Shaping a minibinder against a YCII-related protein

A glutamate sits beside a tyrosine on a short helix of the target, placing a negative charge next to an aromatic ring. The target is a YCII-related domain-containing protein from Pseudomonadota, possibly one domain of it, and the binder is a helical protein of 91 residues.

Target sequence: MNDYIILMLNDAPGGGDWDCYIAGLRQTGHFDGGSSIGDGVRLRKGDADQPAGLAVTGFLHVRAASIDDAKRYLAGNPDYEAGGSVEIRELPRG

Starting binder: SDEEKNKKLDELSKKLIELAKEEYKDAPDGDEVLDFFLKNFENTLENIRKRIKDPEKFKKKGEKHGPDKIDKQISRMEIALEAKKRRLEEQ

Modelled complex:
């Protein structure tokens, strides 16, 4: 029903099995894609460029009936299961 | 040793499965959530066991030397176990 972004925050150990987790998400029929998030640049007009913050390492786009329902997708999430922080935010339609 | 690694893997996996069952037993759709977790976990375990049994076979996948990679995977399971314990205490 509603769209949510799940953000993996940069505080989990690496080396998780993302392939298995993503395959499981695809089987739900409510996964609309995701990507790792790498290095970048922060830009502000009139200022020198800076490295992007390292607050996030990836995102997942899921559909769920509510933010509480979206929490179900954290089970088996490699970062979350290893004690890492994730955020779930609604992507408003307009 | 390989024997020590397999023994530790068995111990950790049993504890992780027990805590996952406790974590999701009263959740809405708890059986579905548990099944989702176990499916991913069992596949991960199978891969680790294969690496312990034949580490040379997996060198071609761009992974580092077998013992170092396996130790890292076991350490990751210990971290996941402690994270689950912490979350259960907060429920």
């Amino acid at each position: 029903m509603n769209d949510y972004i799940i953000l993996m925050l940069n505080d989990a150990p690496g080396g998780g099995d993302w392939d298995c987790y993503i395959a499981g998400l695809r089987q739900t029929g409510h996964f609309d894609g995701g990507s790792s998030i790498g290095d970048g640049v922060r830009l502000r007009k009139g200022d020198a460029d800076q490295p992007a913050g390292l607050a996030v390492t990836g995102f997942l786009h899921v559909r769920a009936a509510s933010i509480d329902d979206a929490k179900r997708y954290l089970a088996g999430n490699p970062d979350y299961e290893a004690g890492g922080s994730v955020e779930i935010r609604e992507l408003p339609r307009g | 040793s390989d024997e020590e690694k397999n023994k530790k893997l068995d111990e950790l996996s049993k504890k992780l499965i027990e805590l996952a069952k406790e974590e999701y037993k009263d959740a809405p759709d708890g059986d579905e959530v548990l099944d989702f977790f176990l499916k991913n976990f069992e596949n991960t375990l199978e891969n680790i066991r294969k690496r312990i049994k034949d580490p040379e076979k997996f060198k071609k996948k761009g992974e580092k030397h077998g013992p170092d990679k396996i130790d890292k995977q076991i350490s990751r399971m210990e971290i996941a176990l402690e994270a689950k314990k912490r979350r259960l205490e907060e429920q």

That glutamate is the target's E81. Every complex described here is a computed model, and every binding outcome is a prediction drawn from it, with nothing measured. Each design places one mutation in the binder and is compared with the baseline, the best design up to that point.

Q: The starting binder has no reliable modeled position on the target, so F37, in its second helix, has no contacts to read. What does F37→Y do?

A: Predicted affinity rises, and this design becomes the baseline. The binder now settles into place, with Y37 against the target's A75, G76 and E81. Those small residues plausibly leave room for a ring, and the added hydroxyl may suit the polar edge near E81.

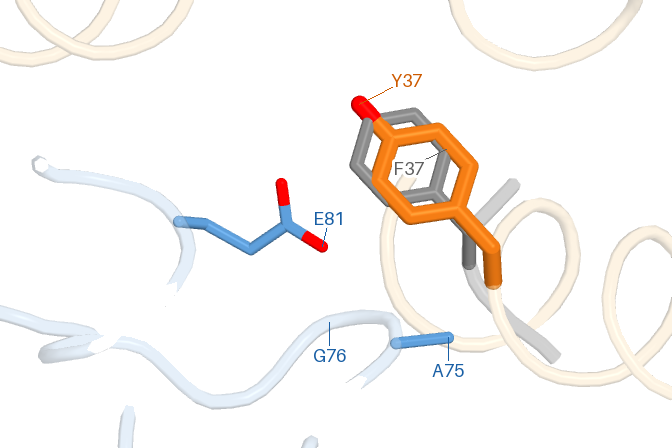
F37→Y near the target's A75, G76 and E81, with the old side chain gray, the new one orange and target residues blue. Here and below, any dashes link polar atoms that lie close in one sampled model; the text follows the consensus of the predictions, so the two can differ.

Q: R87, in the binder's third helix, rests against the target's Y80 and hydrogen-bonds to its backbone. How does R87→V fare?

A: It is predicted to bind more weakly, and the baseline stays. The complex can no longer be modeled with confidence. Valine is short and has no side-chain hydrogen-bond donor, so it probably cannot replace either interaction.

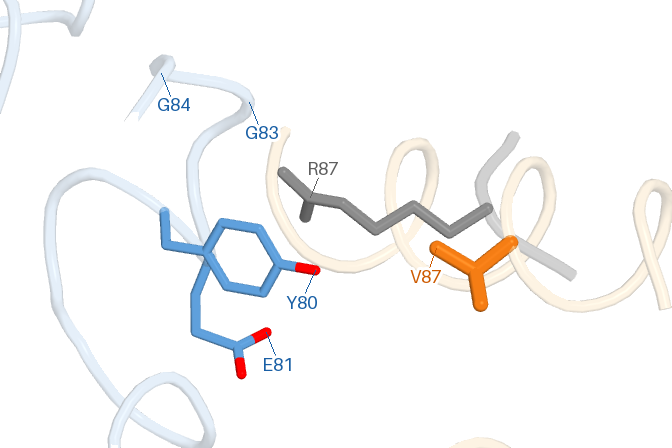
R87→V with the target's Y80, E81, G83 and G84.

Q: The binder's loop residue D29 contacts the target's R72 and forms a salt bridge with it, while lying near the like-charged D69. What follows from D29→K?

A: Predicted affinity is about the same, so D29 stays. Lysine bridges to D69 but now faces the positive R72, and the binder's I79 picks up the target's P13. Exchanging one attraction and one repulsion for their opposites seems to cancel out.

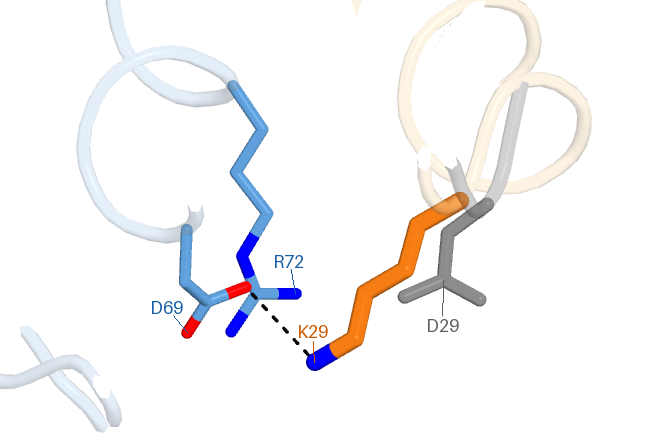
D29→K beside the target's D69 and R72.

Q: A83, in the binder's third helix, just brushes the target's E81, A82 and G83. What about A83→S?

A: The result is a predicted loss, and alanine is kept. Serine grazes the same residues plus the target's Y80, while the binder's R76 gains contact with the target's G14. These contacts do not explain the loss, though serine's lower preference for helices may contribute.

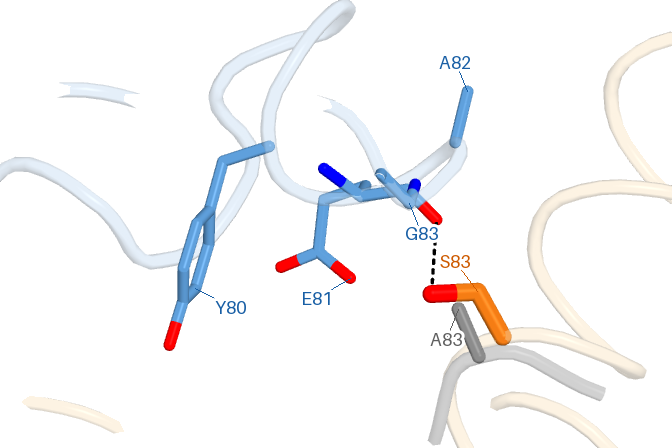
A83→S with the target's Y80, E81, A82 and G83.

Q: F36, in the binder's second helix, nestles among the target's Y21, G24, L25, T28 and A75. How does F36→L compare?

A: Predicted affinity falls sharply, and the mutation is dropped. No dependable binding position remains. Leucine is also hydrophobic, but it likely lacks the broad, flat face needed to cover this patch.

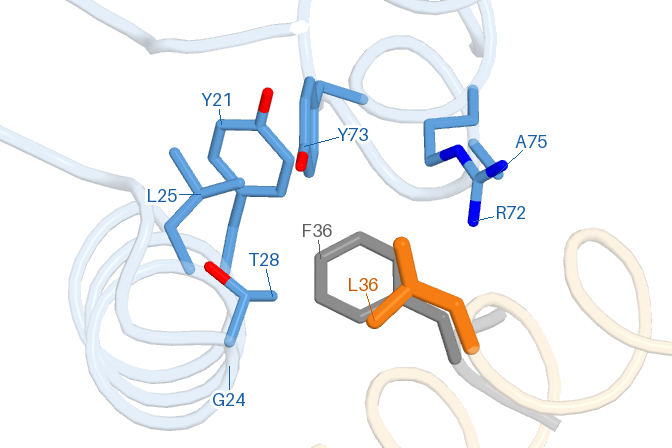
F36→L amid the target's Y21, G24, L25, T28, R72, Y73 and A75.

Q: The binder's Y37 lies against the target's A75, G76 and E81. What happens with Y37→Q?

A: This is a large predicted loss, so tyrosine remains. The binder's placement becomes uncertain again. Phenylalanine offers a ring without a polar group and glutamine a polar group without a ring, which suggests that this position benefits from having both.

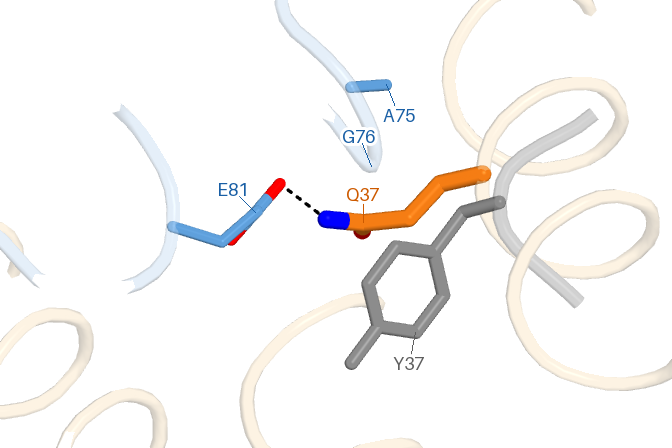
Y37→Q near the target's A75, G76 and E81.

Q: The binder's A83 makes only light contact with the target's E81, A82 and G83. What does A83→I bring?

A: The design is predicted to bind more weakly and is set aside. Isoleucine presses on G83, and the binder's K60 gains a salt bridge to the target's D19. However, the binder's Y37 loses the target's E81, and its T44 loses a hydrogen bond to the target's D17. Serine and isoleucine are both larger than alanine and less favorable in helices, so a small helix former may fit best.

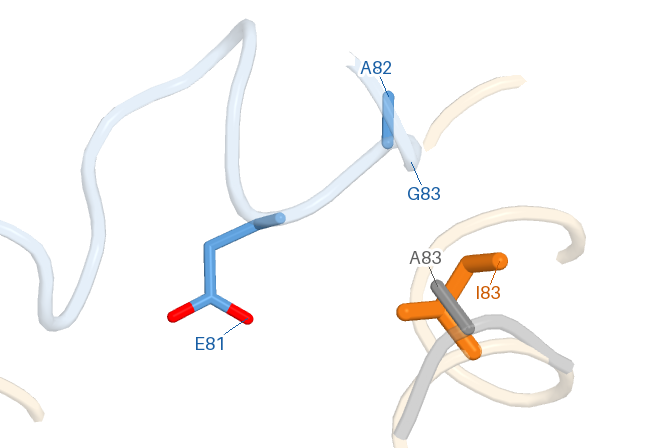
A83→I with the target's E81, A82 and G83.

Q: K84, in the binder's third helix, forms a salt bridge with the target's E81. What is the effect of K84→P?

A: Predicted affinity drops steeply, leaving the baseline unchanged. The model finds no convincing arrangement for the pair. Proline removes the charge and probably distorts the helix too, and this design cannot separate the two effects.

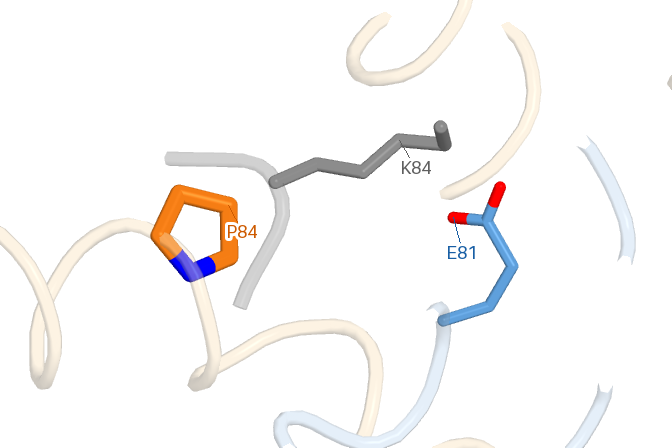
K84→P beside the target's E81.

Q: R86, on the same binder helix, has no lasting contact with the target. How does R86→D turn out?

A: Predicted affinity holds about level, and R86 is retained. Aspartate finds no steady partner either, although the binder's R76 gains contact with the target's G14. The charge here appears to matter little.

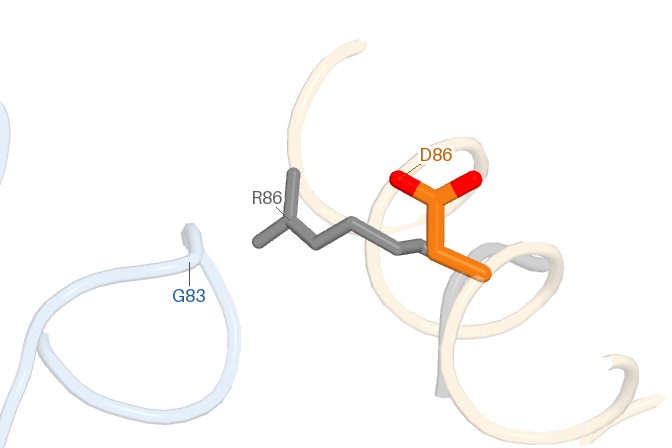
R86→D with the target's G83.

Q: H65, in a binder loop, makes no consistent contact with the target. What comes of H65→F?

A: A predicted gain makes this the new baseline. F65 lightly touches the target's G15 and D17, and the binder's Q73 gains a hydrogen bond to the backbone of G15. The ring's own contact is modest, so the benefit may come partly from seating the binder better against this glycine-rich loop.

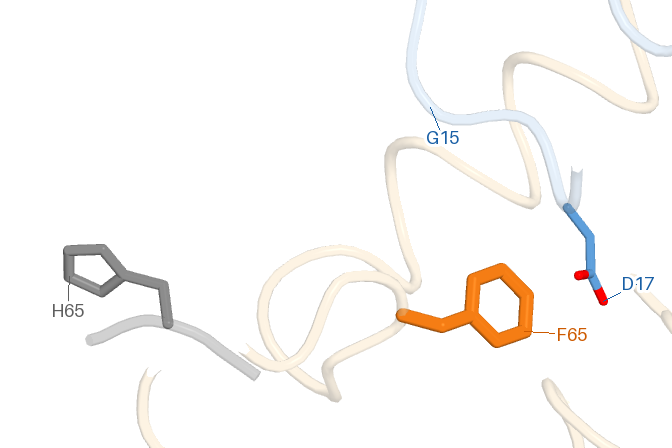
H65→F near the target's G15 and D17, with the old binder laid onto the new pose.

Q: The binder's R87 still leans on the target's Y80 and hydrogen-bonds to its backbone. How does R87→K do?

A: It is predicted to bind far more weakly, and arginine stays. As with valine, the docked position becomes unreliable. Since lysine keeps the positive charge, the likely requirement is arginine's reach and its flat, hydrogen-bonding guanidinium group.

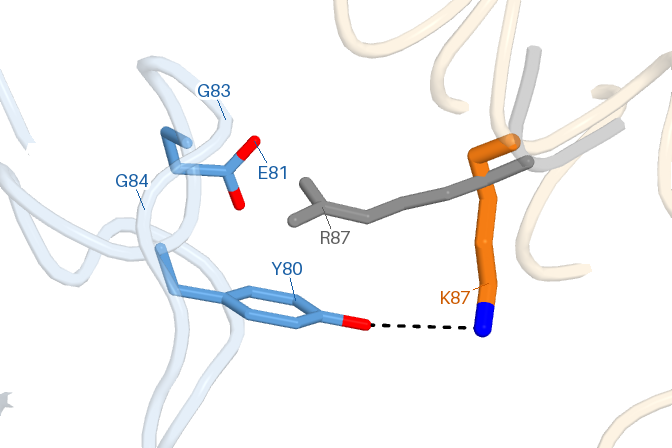
R87→K with the target's Y80, E81, G83 and G84.

Q: R76, in the binder's third helix, hydrogen-bonds to the backbone of the target's P13, G14 and P78 and lies along G15 and G16. What does R76→W do?

A: Predicted affinity rises greatly, and the mutation joins the baseline. W76 covers the target's G15, G16, P78, E81 and A82, keeping the hydrogen bond to P78. The binder's Q73 trades its hydrogen bond to G15 for contact with G16. Glycines leave backbone exposed, and a wide indole spanning this loop and the neighboring helix probably outweighs the lost hydrogen bonds.

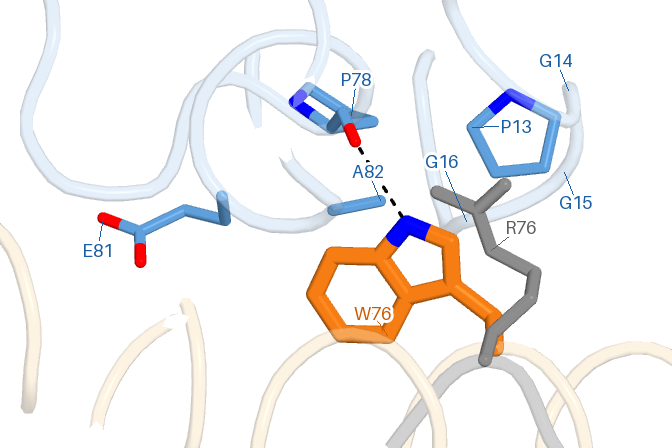
R76→W among the target's P13, G14, G15, G16, P78, E81 and A82.

Q: The binder's loop residue K64 only skims the target's D19. What about K64→P?

A: There is no clear predicted change, and the baseline stands. Proline skims D19 just as lysine does. The charge seems to contribute little, and a loop can often accept proline more readily than a helix can.

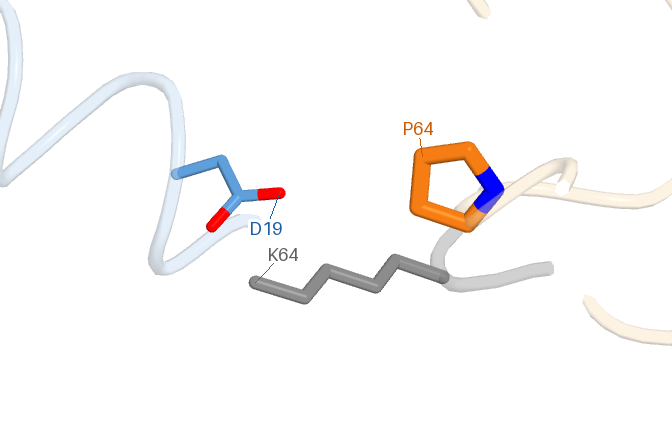
K64→P near the target's D19.

Q: D71, in the binder's third helix, has no steady target partner. What follows from D71→E?

A: The two designs are predicted to bind about equally, so D71 remains. Glutamate makes no steady contact either, and a slightly longer acid away from the interface presumably changes little.

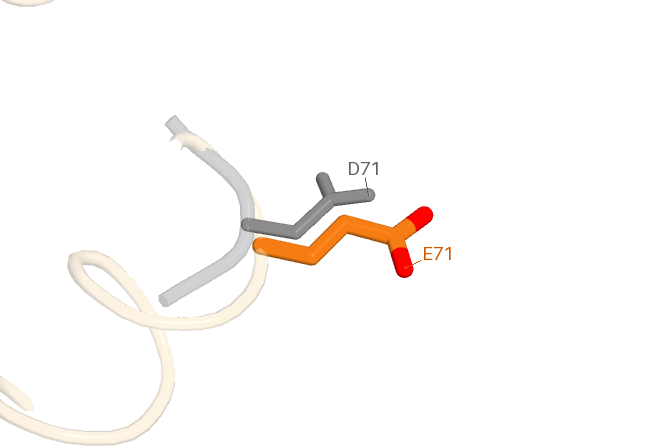
D71→E, with no target residue close enough to be drawn.

Q: N40, in the binder's second helix, sits in faint contact with the target's C20, Y21 and G24. How does N40→Y fare?

A: Predicted affinity falls a long way, and the mutation is not kept. Tyrosine meets the target's D17, C20 and Y21 and hydrogen-bonds to the backbone of D17, but the binder's Q73 loses the target's G16. The new contacts look favorable and do not explain the loss; the ring may be too bulky for this spot.

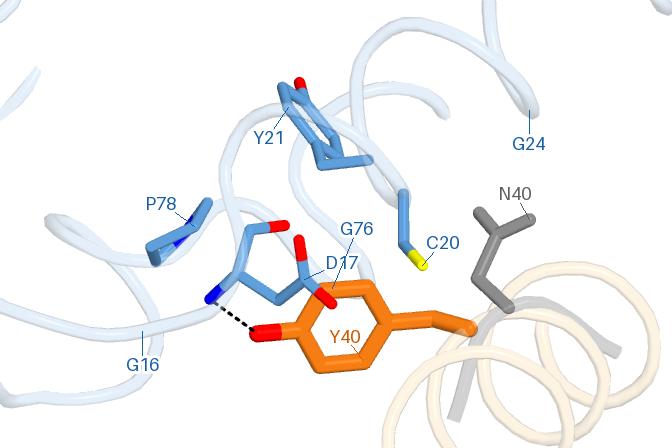
N40→Y with the target's G16, D17, C20, Y21, G24, G76 and P78.

Q: A80, in the binder's third helix, rests on the target's E81. What is the result of A80→I?

A: The predicted loss is large, so alanine stays. Isoleucine touches the target's E81 and A82, and E81 gains a hydrogen bond from the binder's Y24 and a salt bridge from its R87. Meanwhile, the binder's W76 loses E81, its Q73 loses the target's G16, and its T44 loses the hydrogen bond to the target's D17. The branched side chain likely wedges the helix out of position.

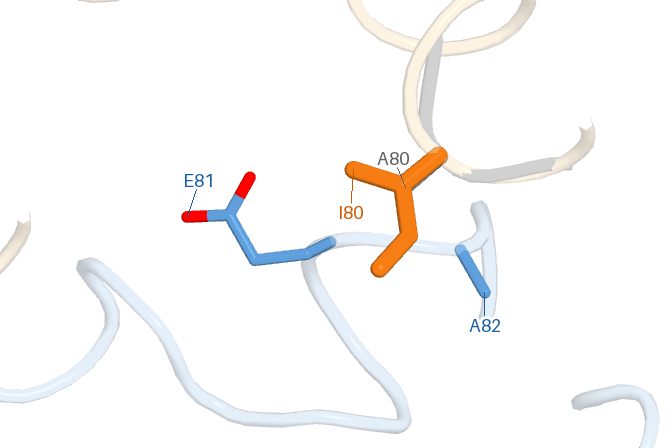
A80→I beside the target's E81 and A82.

The best design overall carries F37→Y + H65→F + R76→W. It is predicted to bind far more tightly than the starting binder, and its modeled interface is well defined.

Final binder: SDEEKNKKLDELSKKLIELAKEEYKDAPDGDEVLDFYLKNFENTLENIRKRIKDPEKFKKKGEKFGPDKIDKQISWMEIALEAKKRRLEEQ

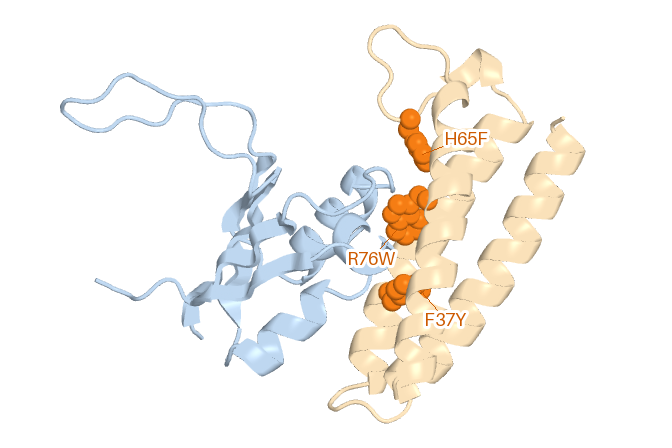
The whole final complex, with the target pale blue, the binder pale orange and the side chains that differ from the start as orange spheres.

For this target, the predictions favor aromatic side chains in particular places. The binder's F36 covers the patch around the target's Y21 and L25, and its Y37 lies on the target's A75, G76 and E81. Its W76 spans the target's glycine-rich loop and the helix bearing P78, while its F65 meets the target's D17.

Around the target's Y80 and E81, the models favor arginine at binder position 87, alanine at 80 and 83, and an intact helix at 84, where lysine pairs with E81. The binder's E32 and V33 at the target's R72, T44 at its D17, and I79 at its P13 and A82 also contribute contacts, though their alternatives are untested.

The predictions argue against added bulk at binder positions 40, 80 and 83, proline at 84, loss of the rings at 36 and 37, and even lysine in place of R87. The mutations tried at 29, 64, 71 and 86 make little predicted difference. A new contact is best judged together with the contacts it displaces elsewhere.